The target was an HMA domain-containing protein from Cyanobacteriota, or possibly one domain of it: MTLTLKVPKMACSACVNTITQAIRSVDTNATVQAEPKTKLVNIETQASATAIKEALASVGYPAA

The starting binder was a 120-residue nanobody: QVQLVESGGGLVQAGGSLRLSCAASGFTSPINIQGWYRQAPGKQRELVAAIFTTGVPVYADFVEGRFTISRGNAKNTVYLQMNSLSVEDTAVYYCATLVVNSGRHVSLYWGQGTQVTVSS

Here is the predicted structure of the unmutated complex.
């Protein structure tokens, strides 16, 4: 499944690392491409959108 | 049976410190993320700090270096060291634990909360 989420609080490369770790906590095989300039995160994963969004919220980077 | 047991809350003067503890038991699956949240009266629950299984911490911006999250070595215990407290830190603090099931679903468990009150 390919998922595109907007993460408004993603401002820098450190945010990207945190976001990537949160997504990989749900699916270790996920492909994550996060861009601070656009606030968009593109995700290839077998996990549900709900699980990904919940993990992101739990580390302070909720998706819009 | 899953249990999250919080401790360490209480009344403290501004500038003081408190250490919160959360002991997690009864989990049969690996814990993926552990964290602390807080809710002040009239406000929404907000992240304070979280920690990944790797030991990497995440802090909310308002923490500004004052709090430290850490994990216990032998148990699923997480700590929040809170220094330089101000009245604005007054809230109920909740321990939270996120567990991933089968790589597709998550379960989020919450403690009952512990009150932190900072007096000026």
């Amino acid at each position: 499944m390919t998922l595109t989420l907007k993460v408004p609080k993603m401002a820098c490369s450190a945010c990207v690392n945190t976001i990537t770790q949160a997504i990989r906590s749900v699916d270790t095989n996920a492909t994550v491409q996060a861009e601070p300039k656009t606030k968009l995160v593109n995700i290839e994963t077998q996990a549900s959108a709900t699980a990904i969004k919940e993990a992101l919220a739990s580390v302070g980077y909720p998706a819009a | 049976q899953v249990q999250l047991v919080e401790s360490g809350g209480g009344l403290v003067q501004a500038g003081g410190s408190l250490r919160l503890s959360c002991a997690a038991s009864g989990f049969t699956s690996p814990i993926n993320i552990q964290g602390w949240y807080r809710q002040a009266p009239g406000k929404q629950r907000e992240l304070v700090a979280a920690i990944f299984t790797t030991g990497v911490p995440v802090y909310a911006d308002f923490v500004e270096g004052r709090f430290t999250i850490s994990r216990g070595n032998a148990k699923n215990t997480v700590y929040l060291q809170m220094n330089s407290l101000s009245v604005e830190d007054t809230a109920v603090y909740y321990c939270a634990t996120l567990v991933v099931n089968s790589g597709r679903h998550v379960s989020l468990y919450w403690g009952q909360g512990t009150q932190v009150t900072v007096s000026s």

The site lay mainly on two helical stretches of the target, one bearing Thr18, Gln21, Ala22, Ser25 and Val26, the other Ala51, Glu54, Ala55, Ser58 and Val59, with loop residues such as Gln46 nearby. The nanobody met it with its three binding loops, CDR1 to CDR3, and part of its framework. Numbering is sequential along each chain and follows no antibody scheme.

Each candidate was ranked against the baseline, the best design up to that point. All structures and effects came from comparing computer predictions, and none was measured.

## Candidate 1

Leu98→Thr + His105→Tyr changed two CDR3 residues. Leu98 had rested on the target's Ala55, while His105 had only grazed its Ala51. The pair was predicted to be severely damaging, and no reliable complex emerged. Losing leucine's hydrophobic bulk was a plausible cause, but the two effects could not be separated.

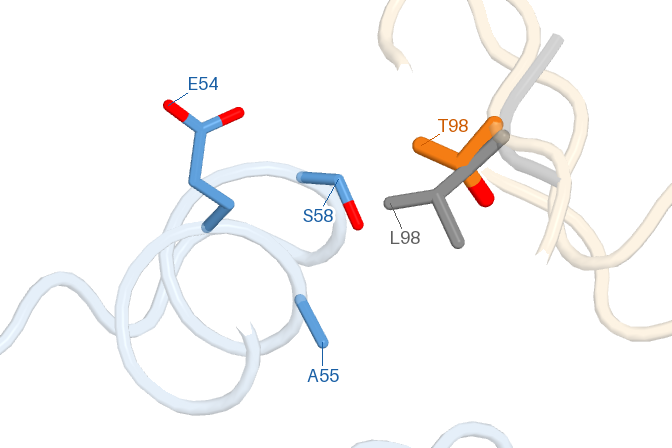
Leu98→Thr is shown beside target Glu54, Ala55 and Ser58, with the old side chain gray, the new one orange and target residues blue. Only one of the repeated predictions is pictured each time, with dashes for its possible hydrogen bonds; the discussion ignores those that don't recur across predictions.

## Candidate 2

Val56→Phe enlarged a CDR2 residue that lay against the target's Gln21. It was predicted to be tolerated, leaving the baseline unchanged. The ring reached target Thr18 as well as Gln21, but the extra contact brought no evident benefit.

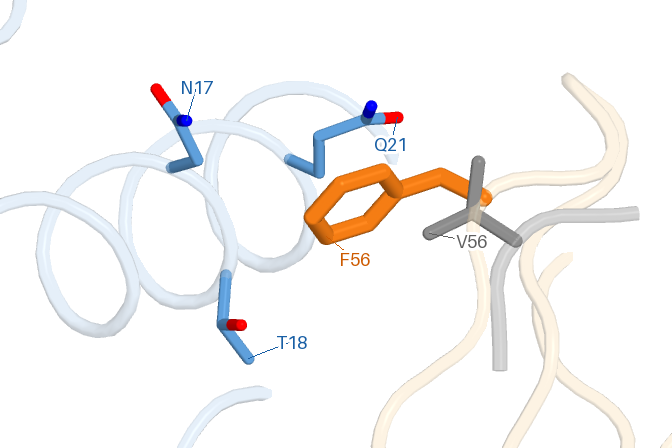
Val56→Phe is shown with target Asn17, Thr18 and Gln21.

## Candidate 3

Phe52→Glu replaced a CDR2 ring that spanned the target's Thr18, Gln21, Ala22 and Val59. The predicted damage was large, and the binder could no longer be placed with confidence. A carboxylate is costly to take out of water, and it probably suited this largely nonpolar patch poorly.

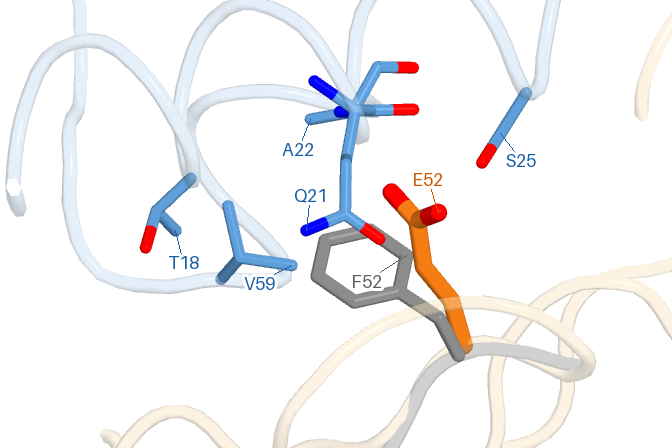
Phe52→Glu, overlaid on the baseline's pose, is shown with target Thr18, Gln21, Ala22, Ser25 and Val59.

## Candidate 4

Leu108→Ile reshaped a CDR3 residue with no consistent target contact. The mutation was predicted to be neutral and was not kept. Isoleucine just brushed the target's Glu54, suggesting a position too peripheral for this swap to matter.

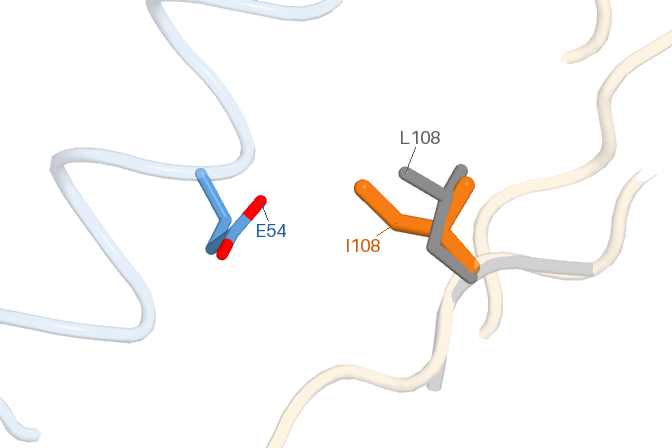
Leu108→Ile is shown near target Glu54.

## Candidate 5

Asn32→Ala removed a CDR1 amide at a position that hydrogen-bonded to the backbone of the target's Ser25. It was predicted to be advantageous and became the baseline. Alanine sat against Ser25, although the binder's Val100 lost contact with target Val26. The old hydrogen bond may not have repaid the cost of stripping water from a polar group.

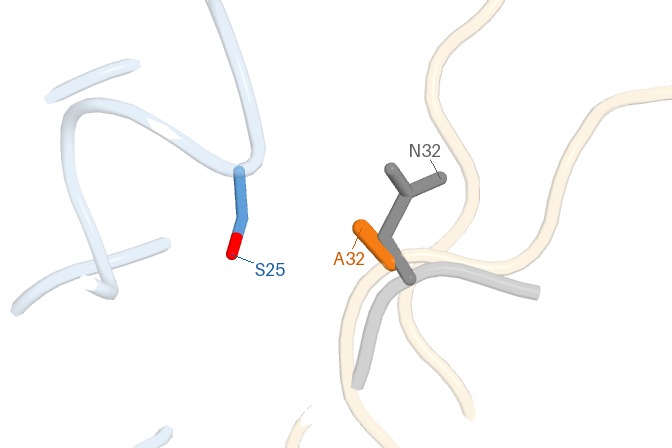
Asn32→Ala is shown beside target Ser25.

## Candidate 6

Arg104→Pro altered CDR3, where arginine lay against the target's Gln46 and Ala47, hydrogen-bonded to the Gln46 backbone and shared a main-chain hydrogen bond with target Ser48. Proline was predicted to be tolerated but was not adopted. It made neither bond and contacted target Val26, Gln46 and Ala47, so nonpolar contact may have offset the loss.

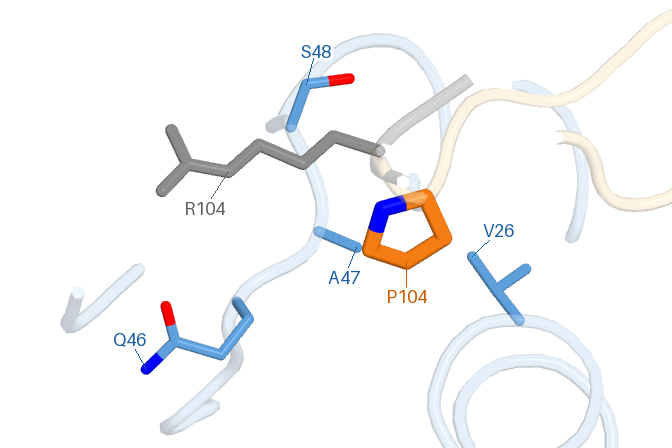
Arg104→Pro is shown with target Val26, Gln46, Ala47 and Ser48.

## Candidate 7

Ala32→Ser + Leu98→Gly changed residues that touched the target's Ser25 and Ala55, respectively. Together they were predicted to be highly damaging, with no dependable binding pose. Glycine removes the side chain and loosens the backbone. As in candidate 1, suspicion fell on the loss of Leu98, though again it had not changed alone.

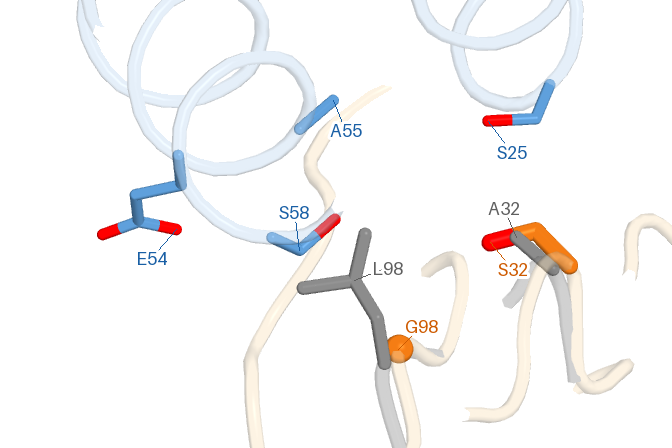
Ala32→Ser + Leu98→Gly is shown with target Ser25, Glu54, Ala55 and Ser58.

## Candidate 8

Val56→Leu lengthened a CDR2 side chain that now only skimmed the target's Gln21. It was predicted to be tolerated, and valine stayed. Leucine met Gln21 more fully, and the binder's Thr54 gained contact and a hydrogen bond there. As with phenylalanine, added contact in this area seemed to be worth little.

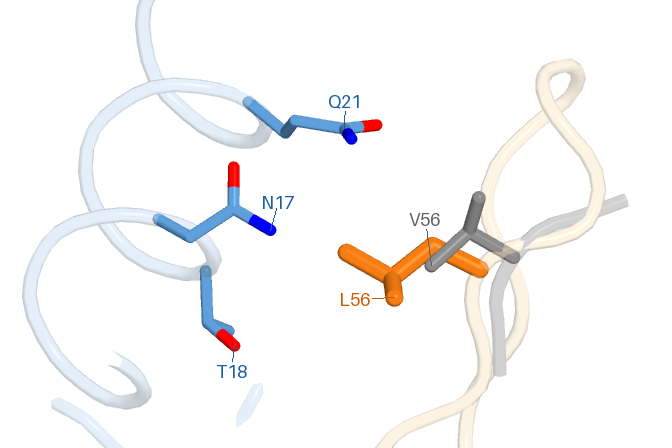
Val56→Leu is shown with target Asn17, Thr18 and Gln21.

## Candidate 9

Ala32→Ser, now alone, added a hydroxyl to the CDR1 residue resting on the target's Ser25. This was predicted to be damaging, though less so than candidate 7. The hydrogen bond to the Ser25 backbone returned, as did contact between binder Val100 and target Val26. Serine and asparagine had both made that bond and ranked below alanine, suggesting a preference for a small nonpolar group.

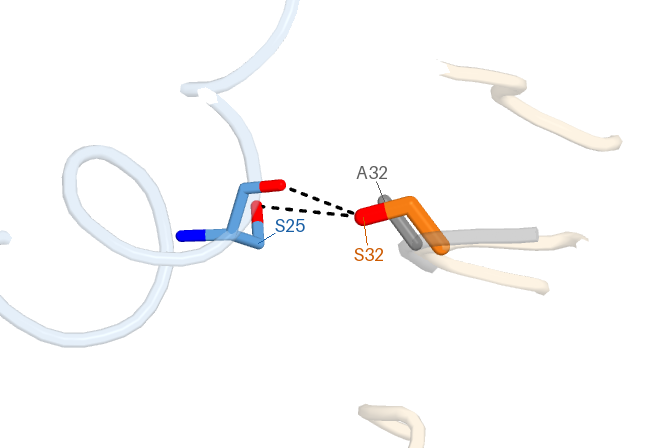
Ala32→Ser is shown beside target Ser25.

## Candidate 10

Val99→Thr + Arg104→Leu paired two CDR3 mutations. Val99 had no stable target contact, whereas Arg104 engaged the target's Gln46, Ala47 and Ser48. The combination was predicted to be advantageous, and both mutations were carried forward.

Thr99 remained off the interface, while Leu104 gave up the hydrogen bonds and lay against target Asp27, Gln46 and Ala47. The binder's Leu98 also gained contact with target Glu54, and Val100 with target Val26. CDR3 may have settled more snugly, but neither mutation could take sole credit.

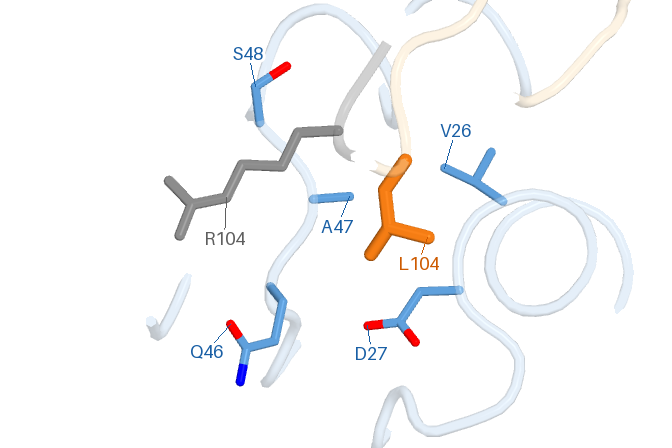
Arg104→Leu is shown with target Val26, Asp27, Gln46, Ala47 and Ser48.

## Candidate 11

Thr53→Ser trimmed a methyl group from a CDR2 residue with no persistent target contact. Predicted to be advantageous, it joined the baseline. Serine made no regular contact either, and the binder's Ile33 lost its contact with target Ser25. The contacts did not explain the gain.

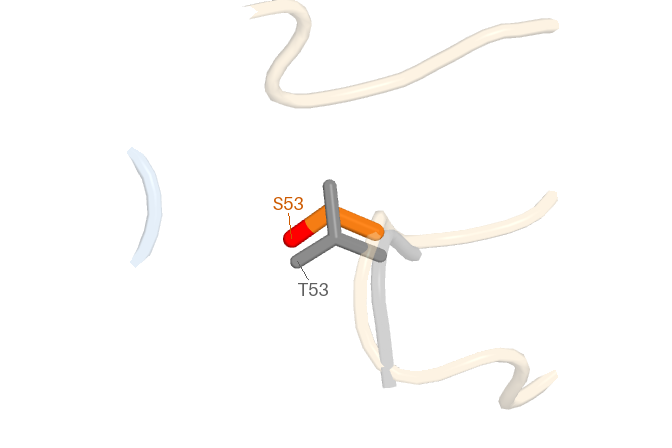
Thr53→Ser is shown with no target residue close enough to draw.

## Candidate 12

Leu104→Gly removed the CDR3 side chain lying on the target's Asp27, Gln46 and Ala47. The mutation was predicted to be damaging. Glycine only grazed target Val26, Ala47 and Ala51, and the binder's Ala32 came away from target Ser25. Some bulk was probably needed to reach these target loops.

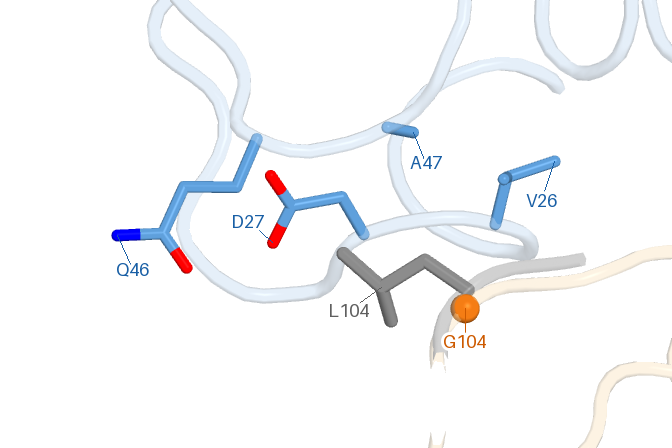
Leu104→Gly is shown with target Val26, Asp27, Gln46 and Ala47.

## Candidate 13

Leu104→Ile moved the branch point of the same side chain, beside the target's Asp27, Gln46 and Ala47. This too was predicted to be damaging, so leucine stayed. Isoleucine kept those partners, but the binder's Leu98 lost target Glu54. Branching next to the backbone may have shifted CDR3, implying that shape mattered as well as hydrophobicity.

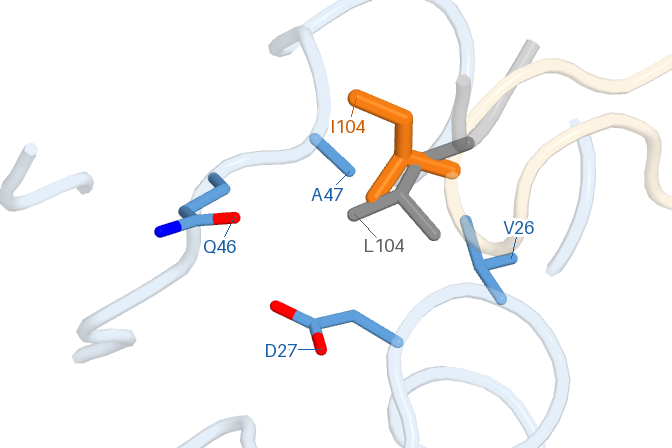
Leu104→Ile is shown with target Val26, Asp27, Gln46 and Ala47.

## Candidate 14

Val58→Tyr put an aromatic ring where the binder's CDR2 met the target's Thr18. It was predicted to be strongly damaging. Tyrosine kept Thr18 and reached target Tyr61. Elsewhere, binder Ile33 regained target Ser25, while binder Leu98 lost target Glu54. The ring may have tilted the nanobody, although these modest changes did not fully explain so large a penalty.

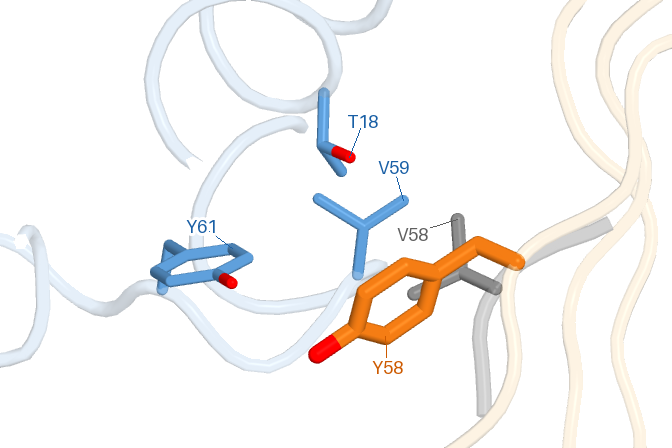
Val58→Tyr is shown with target Thr18, Val59 and Tyr61.

## Candidate 15

Ala32→Pro + Ile33→Leu changed neighbors in CDR1. Ala32 had touched the target's Ser25, and Ile33 its Ala55 and Val59. Severe damage was predicted. Proline kept Ser25, but leucine held only Val59. The binder's Thr54 gained a hydrogen bond to target Gln21, while its Leu98 lost target Glu54. Proline's rigidity, leucine's different shape, or both could have been responsible.

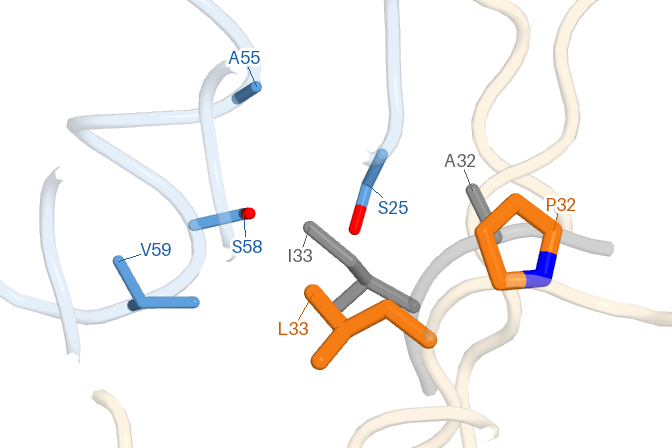
Ala32→Pro + Ile33→Leu is shown with target Ser25, Ala55, Ser58 and Val59.

## Candidate 16

Ile33→Ser placed a small polar residue where CDR1 covered the target's Ala55 and Val59. It was predicted to be very damaging and was set aside. Serine lost both contacts and merely brushed target Ser58, probably leaving that hydrophobic surface poorly covered.

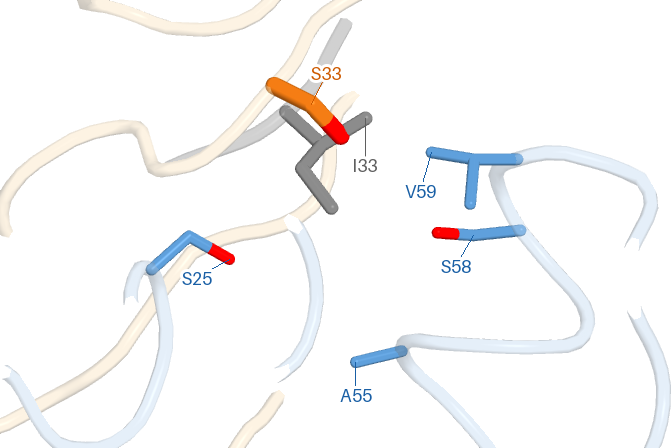
Ile33→Ser is shown with target Ser25, Ala55, Ser58 and Val59.

## The resulting design

The best design was candidate 11, which carried Asn32→Ala + Thr53→Ser + Val99→Thr + Arg104→Leu and ranked far above the start, with a confidently predicted interface: QVQLVESGGGLVQAGGSLRLSCAASGFTSPIAIQGWYRQAPGKQRELVAAIFSTGVPVYADFVEGRFTISRGNAKNTVYLQMNSLSVEDTAVYYCATLTVNSGLHVSLYWGQGTQVTVSS

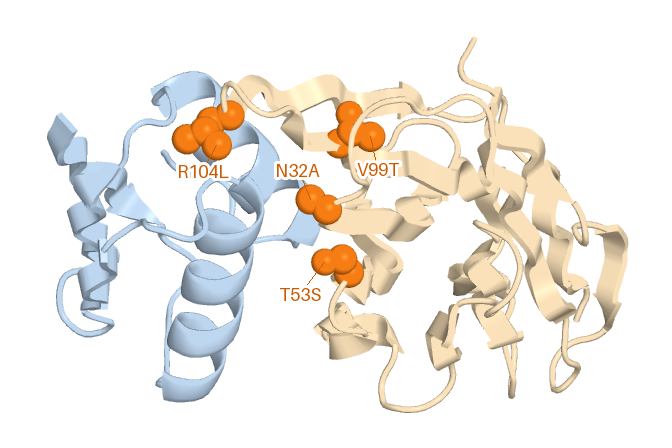
The whole final complex is shown with the target pale blue, the binder pale orange and the side chains that differ from the start as orange spheres.

## What this target wants

The predictions favored a mostly hydrophobic binder face across the target's helices. The clearest evidence supported an aromatic Phe52 over target Thr18, Gln21, Ala22 and Val59, and a branched Ile33 on target Ala55 and Val59. Leu98, on target Glu54 and Ala55, probably mattered too. Other binder contacts went untested: Tyr37 hydrogen-bonded to the backbone of target Ser58, Leu47 met target Val59, and Val100 and Val106 both touched target Val26.

Around that core, the predictions favored a small alanine at binder position 32, a compact valine at 58 and leucine at 104, alongside Thr99 and Ser53 off the interface. Positions 56 and 108 accepted the hydrophobic swaps tried, without benefit. The changes to avoid were a negative charge at 52, polar side chains at 32 or 33, a bulky ring at 58, glycine or isoleucine at 104, and probably a smaller residue at 98. Overall, well-fitted nonpolar side chains fared better in the predictions than added hydrogen bonds.